Target, the SurA N-terminal domain-containing protein from Propionibacteriaceae: MSVRQSRRGALGRHLAAAGTVAVLLSGCANHPTDAAVVDGTTISESSLQTTVRAAARALGAAPTDINQRAVLASLVQGAVVDEVAQERGVDVDPRARESLINTEPQLQAFAADPEAAPLAEALADVALVQQQLGPEAFSEAFLAVPVTVNPRYGTWDPTSQEGLTGTGSLSVESYTTP
Starting binder, a 67-residue minibinder: MSEALRALRRLRRRGELSLESVFLILAFMKDELARRFFRRYRRNPPPAPPSAEELLRAFEEFLRENR

The site on the target has three parts. The first is the stretch from Leu59 to Asn67, which carries the acidic Asp65. The second is a greasy patch formed by Ala70, Val71, Phe110, Leu119 and Leu123, with Glu104, Pro105 and Gln106 along its edge. The third is a later stretch around Gln161, Glu162 and Tyr175.

The binder meets these mainly through its second helix and the loops on either side of it. Binder Phe28 fills the greasy patch, Lys30 lies by Asp65, Ser18 hydrogen-bonds with Glu104, and Arg42 on helix 3 pairs with Glu162. Binder Glu3 sits near Asp65, a meeting of like charges.

Every structure and every binding result below is computed, not measured, so read each effect as a model's prediction.

Each mutant is compared with the working design, meaning the best one so far.

## Mutant 1: p.Lys30Ala

The single replacement is p.Lys30Ala, in the loop after helix 2. It is expected to hurt binding badly, and the working design stays as it is. Lys30 shares a backbone-to-backbone hydrogen bond with target Asp65 and rests against Asp65 and Ile66. With alanine, the model no longer settles on a reliable placement, so there are no new contacts to read. A likely reason is charge: lysine's positive side chain suits acidic Asp65, and alanine has none to offer.

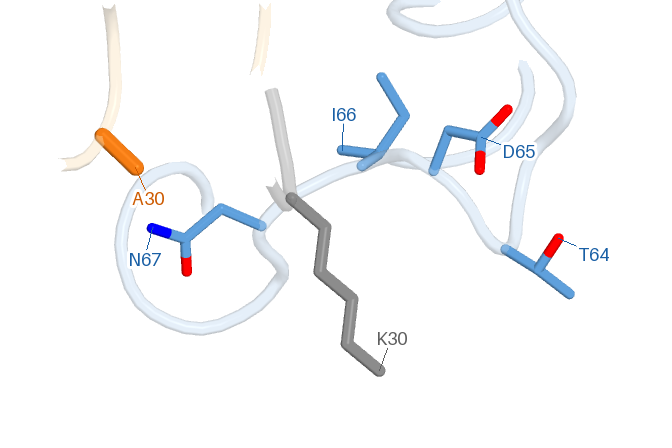
p.Lys30Ala laid onto the earlier design's pose, with the old side chain in gray, the new one in orange and target residues Thr64, Asp65, Ile66 and Asn67 in blue. Each close-up shows one of several predicted models, with close polar atoms joined by dashes; the description keeps to bonds found in a majority of the models.

## Mutant 2: p.Ser21Thr, p.Phe28Leu and p.Lys30Ala

Three replacements arrive together: p.Ser21Thr and p.Phe28Leu on helix 2, and p.Lys30Ala again. Predicted binding is far weaker, and the set is dropped. Before the change, Ser21 only grazes target Glu104 and Gln106, while Phe28 reaches across the greasy patch from Ala70 to Leu123 and bonds backbone to backbone with Asn67. The model again gives no trustworthy placement. Since p.Lys30Ala does similar damage alone, it may account for the loss here, and the set says little about the other two.

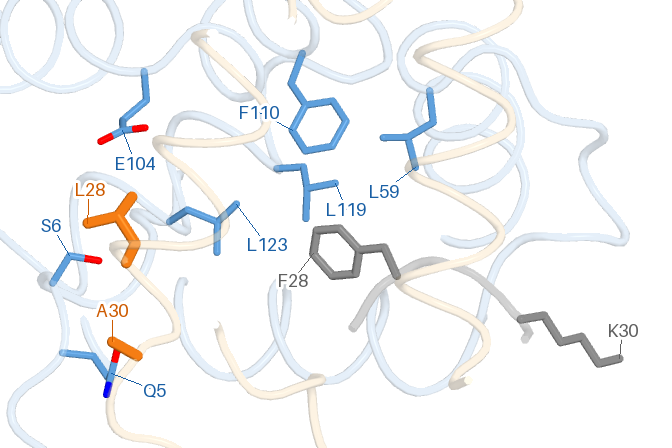
p.Phe28Leu and p.Lys30Ala laid onto the earlier design's pose, with target residues including Leu59, Glu104, Phe110, Leu119 and Leu123.

## Mutant 3: p.Ser18Thr

Here the replacement is p.Ser18Thr, in the loop leading into helix 2. Predicted binding is stronger, by a plain margin, and threonine joins the working design. Serine's hydrogen bond with target Glu104 survives the change. The binder also shifts slightly on the target: Arg39 gains a salt bridge with Glu162, while Met29 lets go of Leu59. Threonine keeps serine's hydroxyl and adds a methyl group, and that small gain in bulk may help seat the loop.

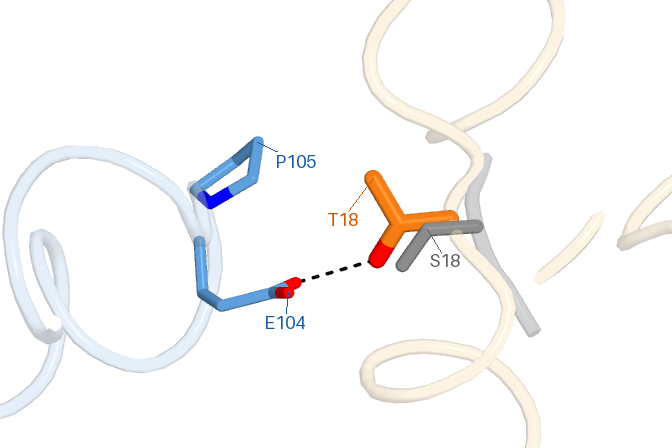
p.Ser18Thr beside target residues Glu104 and Pro105.

## Mutant 4: p.Glu16Ile, p.Phe23Leu and p.Phe28His

This mutant combines p.Glu16Ile in the loop before helix 2 with p.Phe23Leu and p.Phe28His on the helix itself. The set is expected to hurt binding severely, so the working design is kept. Residue 16 touches target Pro105 before and after, and residue 23 has no lasting contact either way. The visible change is at 28, where histidine keeps the backbone bond to Asn67 and gains a hydrogen bond to Ser74, but loses Phe110, Leu119 and Leu123. A polar ring probably suits that greasy patch poorly, though the three replacements cannot be separated.

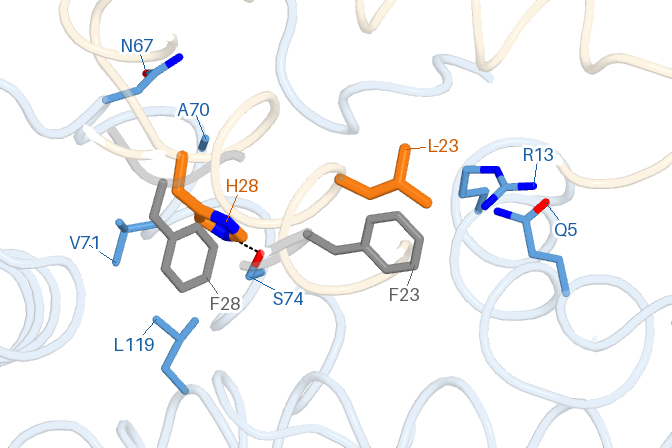
p.Phe28His and p.Phe23Leu, with target residues including Asn67, Ala70, Val71, Ser74 and Leu119.

## Mutant 5: p.Tyr41Lys

On helix 3, p.Tyr41Lys is the only replacement. Predicted binding is much weaker, and tyrosine stays. Yet Tyr41 makes no steady contact with the target in the working design, and with lysine the model finds no dependable placement. The contacts do not explain the loss. The lesson is that a residue can matter without an obvious partner across the interface.

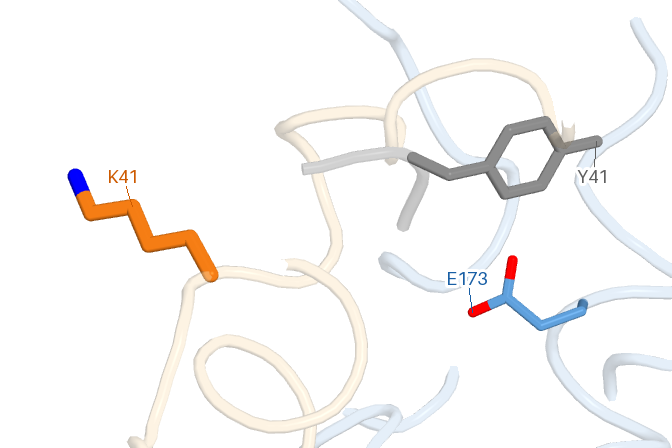
p.Tyr41Lys laid onto the earlier design's pose, near target residue Glu173.

## Mutant 6: p.Glu3Leu, p.Arg10Leu and p.Met29Ile

Two replacements fall on helix 1, p.Glu3Leu and p.Arg10Leu, and the third, p.Met29Ile, in the loop after helix 2. Together they are expected to hurt binding greatly, and none is carried forward. Glu3 sits close to target Asp65, so its removal relieves a clash of like charges. Arg10, however, uses its side chain to hydrogen-bond to the backbone of Leu59, and Met29 rests on Ala61 and Asp65. No reliable placement remains. Leucine cannot replace arginine's hydrogen bond, which may contribute, but the set does not isolate any one change.

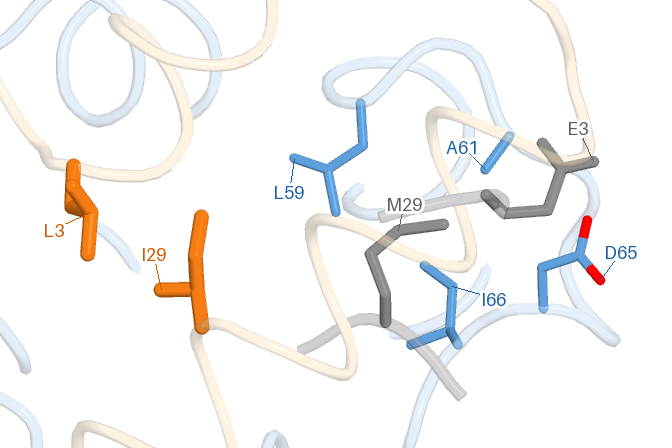
p.Met29Ile and p.Glu3Leu laid onto the earlier design's pose, with target residues Leu59, Ala61, Asp65 and Ile66.

## Mutant 7: p.Glu16Phe

Position 16 is now tested alone, with p.Glu16Phe. Predicted binding is weaker, and glutamate is retained. Phenylalanine still lies against target Pro105, and Met29 even regains Leu59. On contacts alone this looks no poorer than before, so the listed contacts leave the loss unexplained.

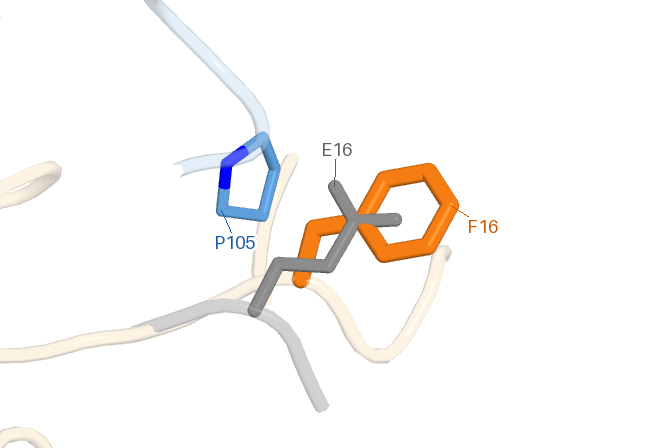
p.Glu16Phe against target residue Pro105.

## Mutant 8: p.Phe23Trp, p.Ala27Pro and p.Arg39Gln

The set is p.Phe23Trp and p.Ala27Pro on helix 2, with p.Arg39Gln on helix 3. A large loss of predicted binding follows, and the working design does not change. Phe23 has no steady target partner, Ala27 hydrogen-bonds through its backbone to Asn67, and Arg39 holds its salt bridge with Glu162. The model cannot place the mutant with confidence. Proline tends to disrupt helices, which makes it a natural suspect, but glutamine also gives up the charge that pairs with Glu162, so the blame stays shared.

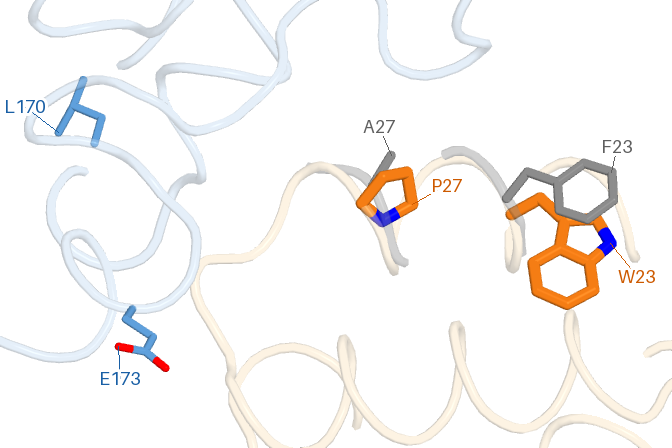
p.Ala27Pro and p.Phe23Trp laid onto the earlier design's pose, near target residues Leu170 and Glu173.

## Mutant 9: p.Ala7Val, p.Phe28Leu and p.Arg42Trp

One replacement falls on each of the three helices: p.Ala7Val, p.Phe28Leu and p.Arg42Trp. Predicted binding is far stronger, and all three enter the working design. Val7 now grazes target Leu59. Leu28 keeps the backbone bond to Asn67 and covers Ala70, Val71 and Phe110, giving up Ser74, Leu119 and Leu123. Trp42 trades arginine's salt bridge with Glu162 for a hydrogen bond to Gln161 and contact with Tyr175. The pose shifts, and Arg6 gains a side-chain hydrogen bond to the backbone of Gly60. Tryptophan's aromatic surface plausibly suits Tyr175, but the gain belongs to the set.

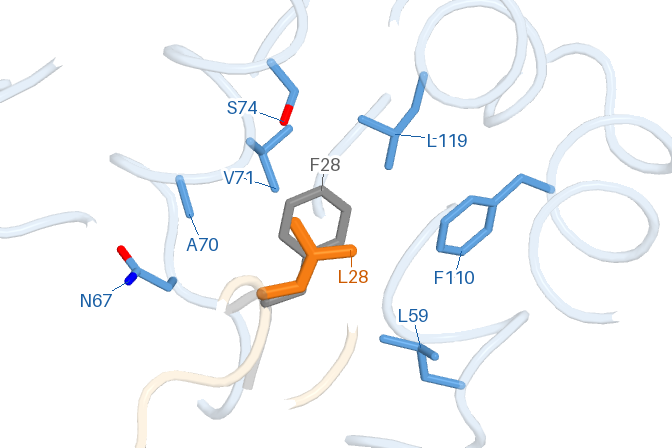
p.Phe28Leu, with target residues including Asn67, Ala70, Val71, Phe110 and Leu119.

## Mutant 10: p.Leu24Ile

On helix 2, the replacement is p.Leu24Ile. Predicted binding is essentially unchanged, and leucine stays. Isoleucine keeps target Gln106 and Phe110 but swaps Leu123 for Leu107. Ala27 loses its backbone bond to Asn67, with no visible penalty. The two side chains are similar in size and equally greasy, which probably explains the tie.

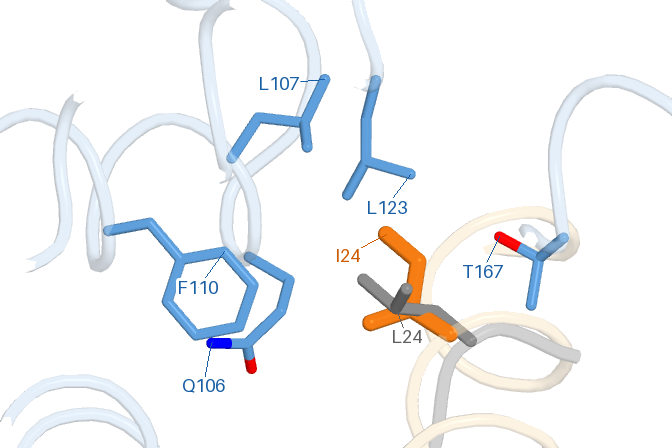
p.Leu24Ile, with target residues Gln106, Leu107, Phe110, Leu123 and Thr167.

## Mutant 11: p.Ser21Thr, p.Ala27Gln and p.Ala52Gly

This set places p.Ser21Thr and p.Ala27Gln on helix 2 and p.Ala52Gly on helix 4. Together they make no real difference to predicted binding, and the working design is kept. Thr21 gains a hydrogen bond to target Glu104. Gln27 preserves the bond to Asn67, which comes from the backbone and so does not depend on alanine's side chain. Residue 52 has no steady target contact before or after.

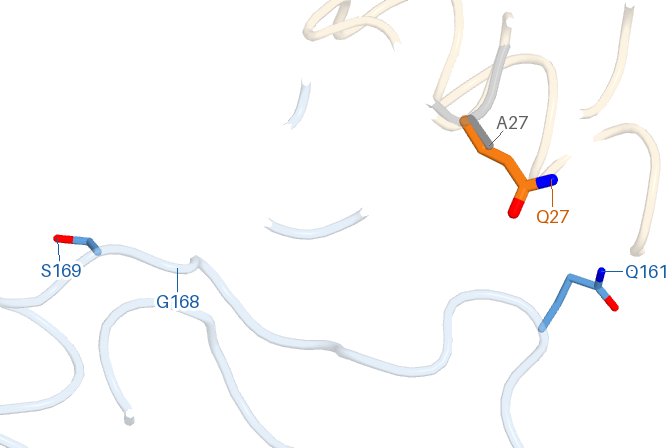
p.Ala27Gln, near target residues Gln161, Gly168 and Ser169.

## Mutant 12: p.Ser21Thr

Now p.Ser21Thr stands alone. Predicted binding holds level, and serine remains. Threonine merely brushes target Glu104 and Gln106, much as serine brushes Glu104. Contact this light gives the extra methyl little to act on.

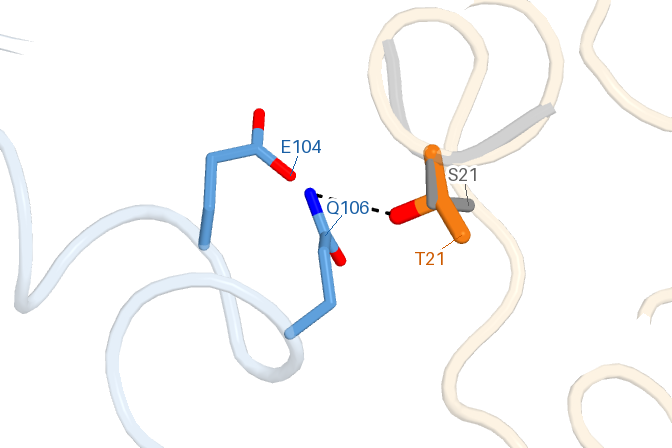
p.Ser21Thr beside target residues Glu104 and Gln106.

## Mutant 13: p.Glu16Arg, p.Leu28Phe and p.Lys30Arg

The replacements are p.Glu16Arg, p.Leu28Phe, which restores the starting residue, and p.Lys30Arg. The set is expected to weaken binding, and it is set aside. Arg16 still touches target Pro105. Phe28 regains Leu119 but loses Val71. Arg30 keeps its place by Asp65 and adds a side-chain hydrogen bond to the backbone of Thr64, while Arg6 loses its bond to Gly60. Contacts are both won and lost, and they do not show which replacement is responsible.

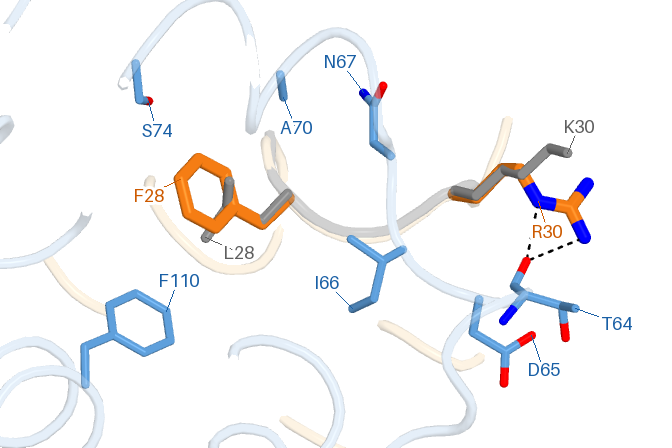
p.Leu28Phe and p.Lys30Arg, with target residues including Thr64, Asp65, Asn67, Ala70 and Phe110.

## Mutant 14: p.Met29Arg

In the loop after helix 2, p.Met29Arg is tested by itself. Predicted binding is far weaker, so methionine stays. Met29 rests against target Asp65, and a positive charge there might seem attractive. Instead, the model loses any dependable placement. Charge matching alone evidently does not predict this result, and the contacts do not supply the reason.

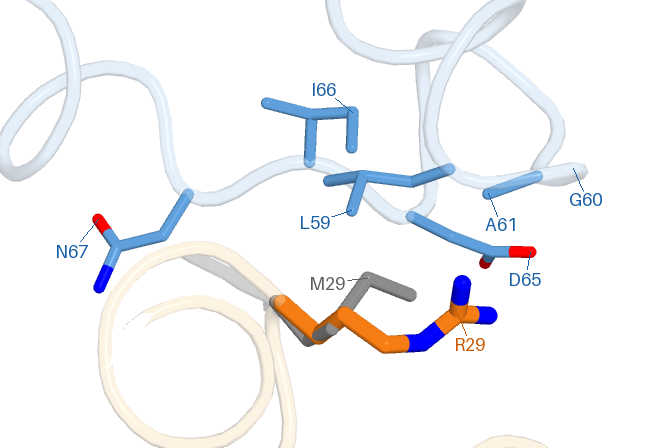
p.Met29Arg laid onto the earlier design's pose, with target residues including Leu59, Ala61, Asp65 and Asn67.

## Mutant 15: p.Thr18His

Position 18 returns with p.Thr18His. This is expected to hurt binding, and threonine keeps its place. Histidine holds the hydrogen bond to target Glu104 and adds contact with Pro105, but the pose shifts and Arg6 lets go of Gly60. The larger ring may simply fit this spot less well than compact threonine.

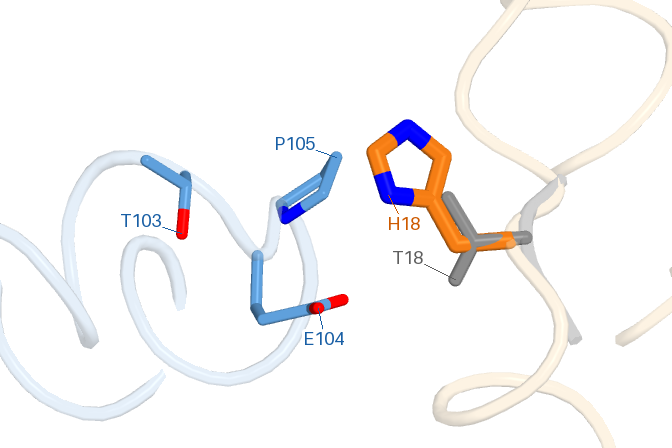
p.Thr18His beside target residues Thr103, Glu104 and Pro105.

## Mutant 16: p.Glu16Asp

The replacement is p.Glu16Asp, one carbon shorter with the same charge. Predicted binding is about the same, and glutamate stays. Contact with target Pro105 persists, although the bonds from Arg6 to Gly60 and from Ala27 to Asn67 both disappear. Keeping the acidic group may be what makes this change harmless.

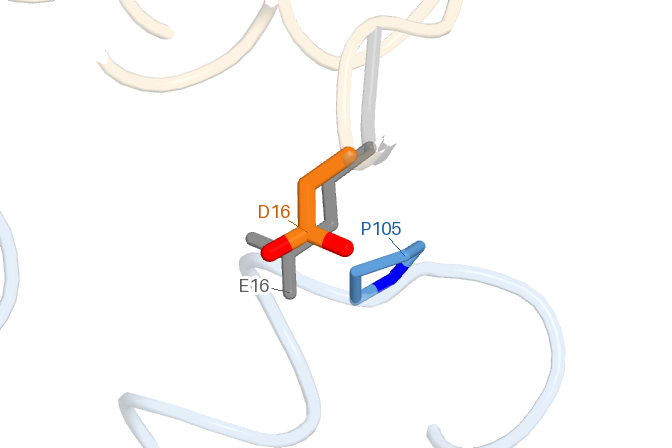
p.Glu16Asp against target residue Pro105.

## The final design

The best design overall is the one reached at mutant 9. It carries p.Ala7Val, p.Ser18Thr, p.Phe28Leu and p.Arg42Trp, and its predicted binding is far stronger than the starting design's.

Final binder: MSEALRVLRRLRRRGELTLESVFLILALMKDELARRFFRRYWRNPPPAPPSAEELLRAFEEFLRENR

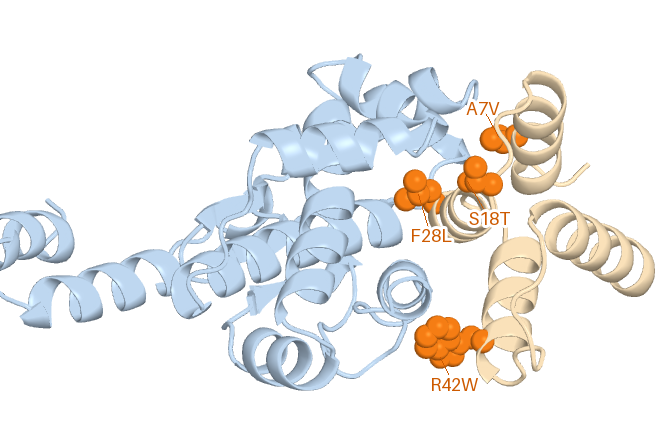
The whole final complex, with the target in pale blue, the binder in pale orange and the side chains that differ from the start as orange spheres.

## What this target wants from a binder

The predictions favor a compact, greasy side chain at binder position 28, against target Ala70, Val71 and Phe110. Leucine is present in the best design, though its share of the gain is never isolated, and histidine appears only in a set that fails. Position 24 also faces this patch and accepts leucine or isoleucine equally.

Beside Asp65, keep Lys30: alanine alone is very costly, while arginine is tested only within a weaker set. Keep Met29 too, since arginine fails there alone and isoleucine fails in company.

At position 18, facing Glu104, the clearest preference is for threonine over both serine and histidine. At 16, by Pro105, stay acidic: aspartate matches glutamate, and phenylalanine is worse.

On helix 3, tryptophan at 42 looks promising near Gln161 and Tyr175, but only as part of a winning set. Arg39 pairs with Glu162 and is best left alone, as is Tyr41, whose importance the contacts do not explain. Avoid proline at 27 as a precaution, and expect little from threonine at 21.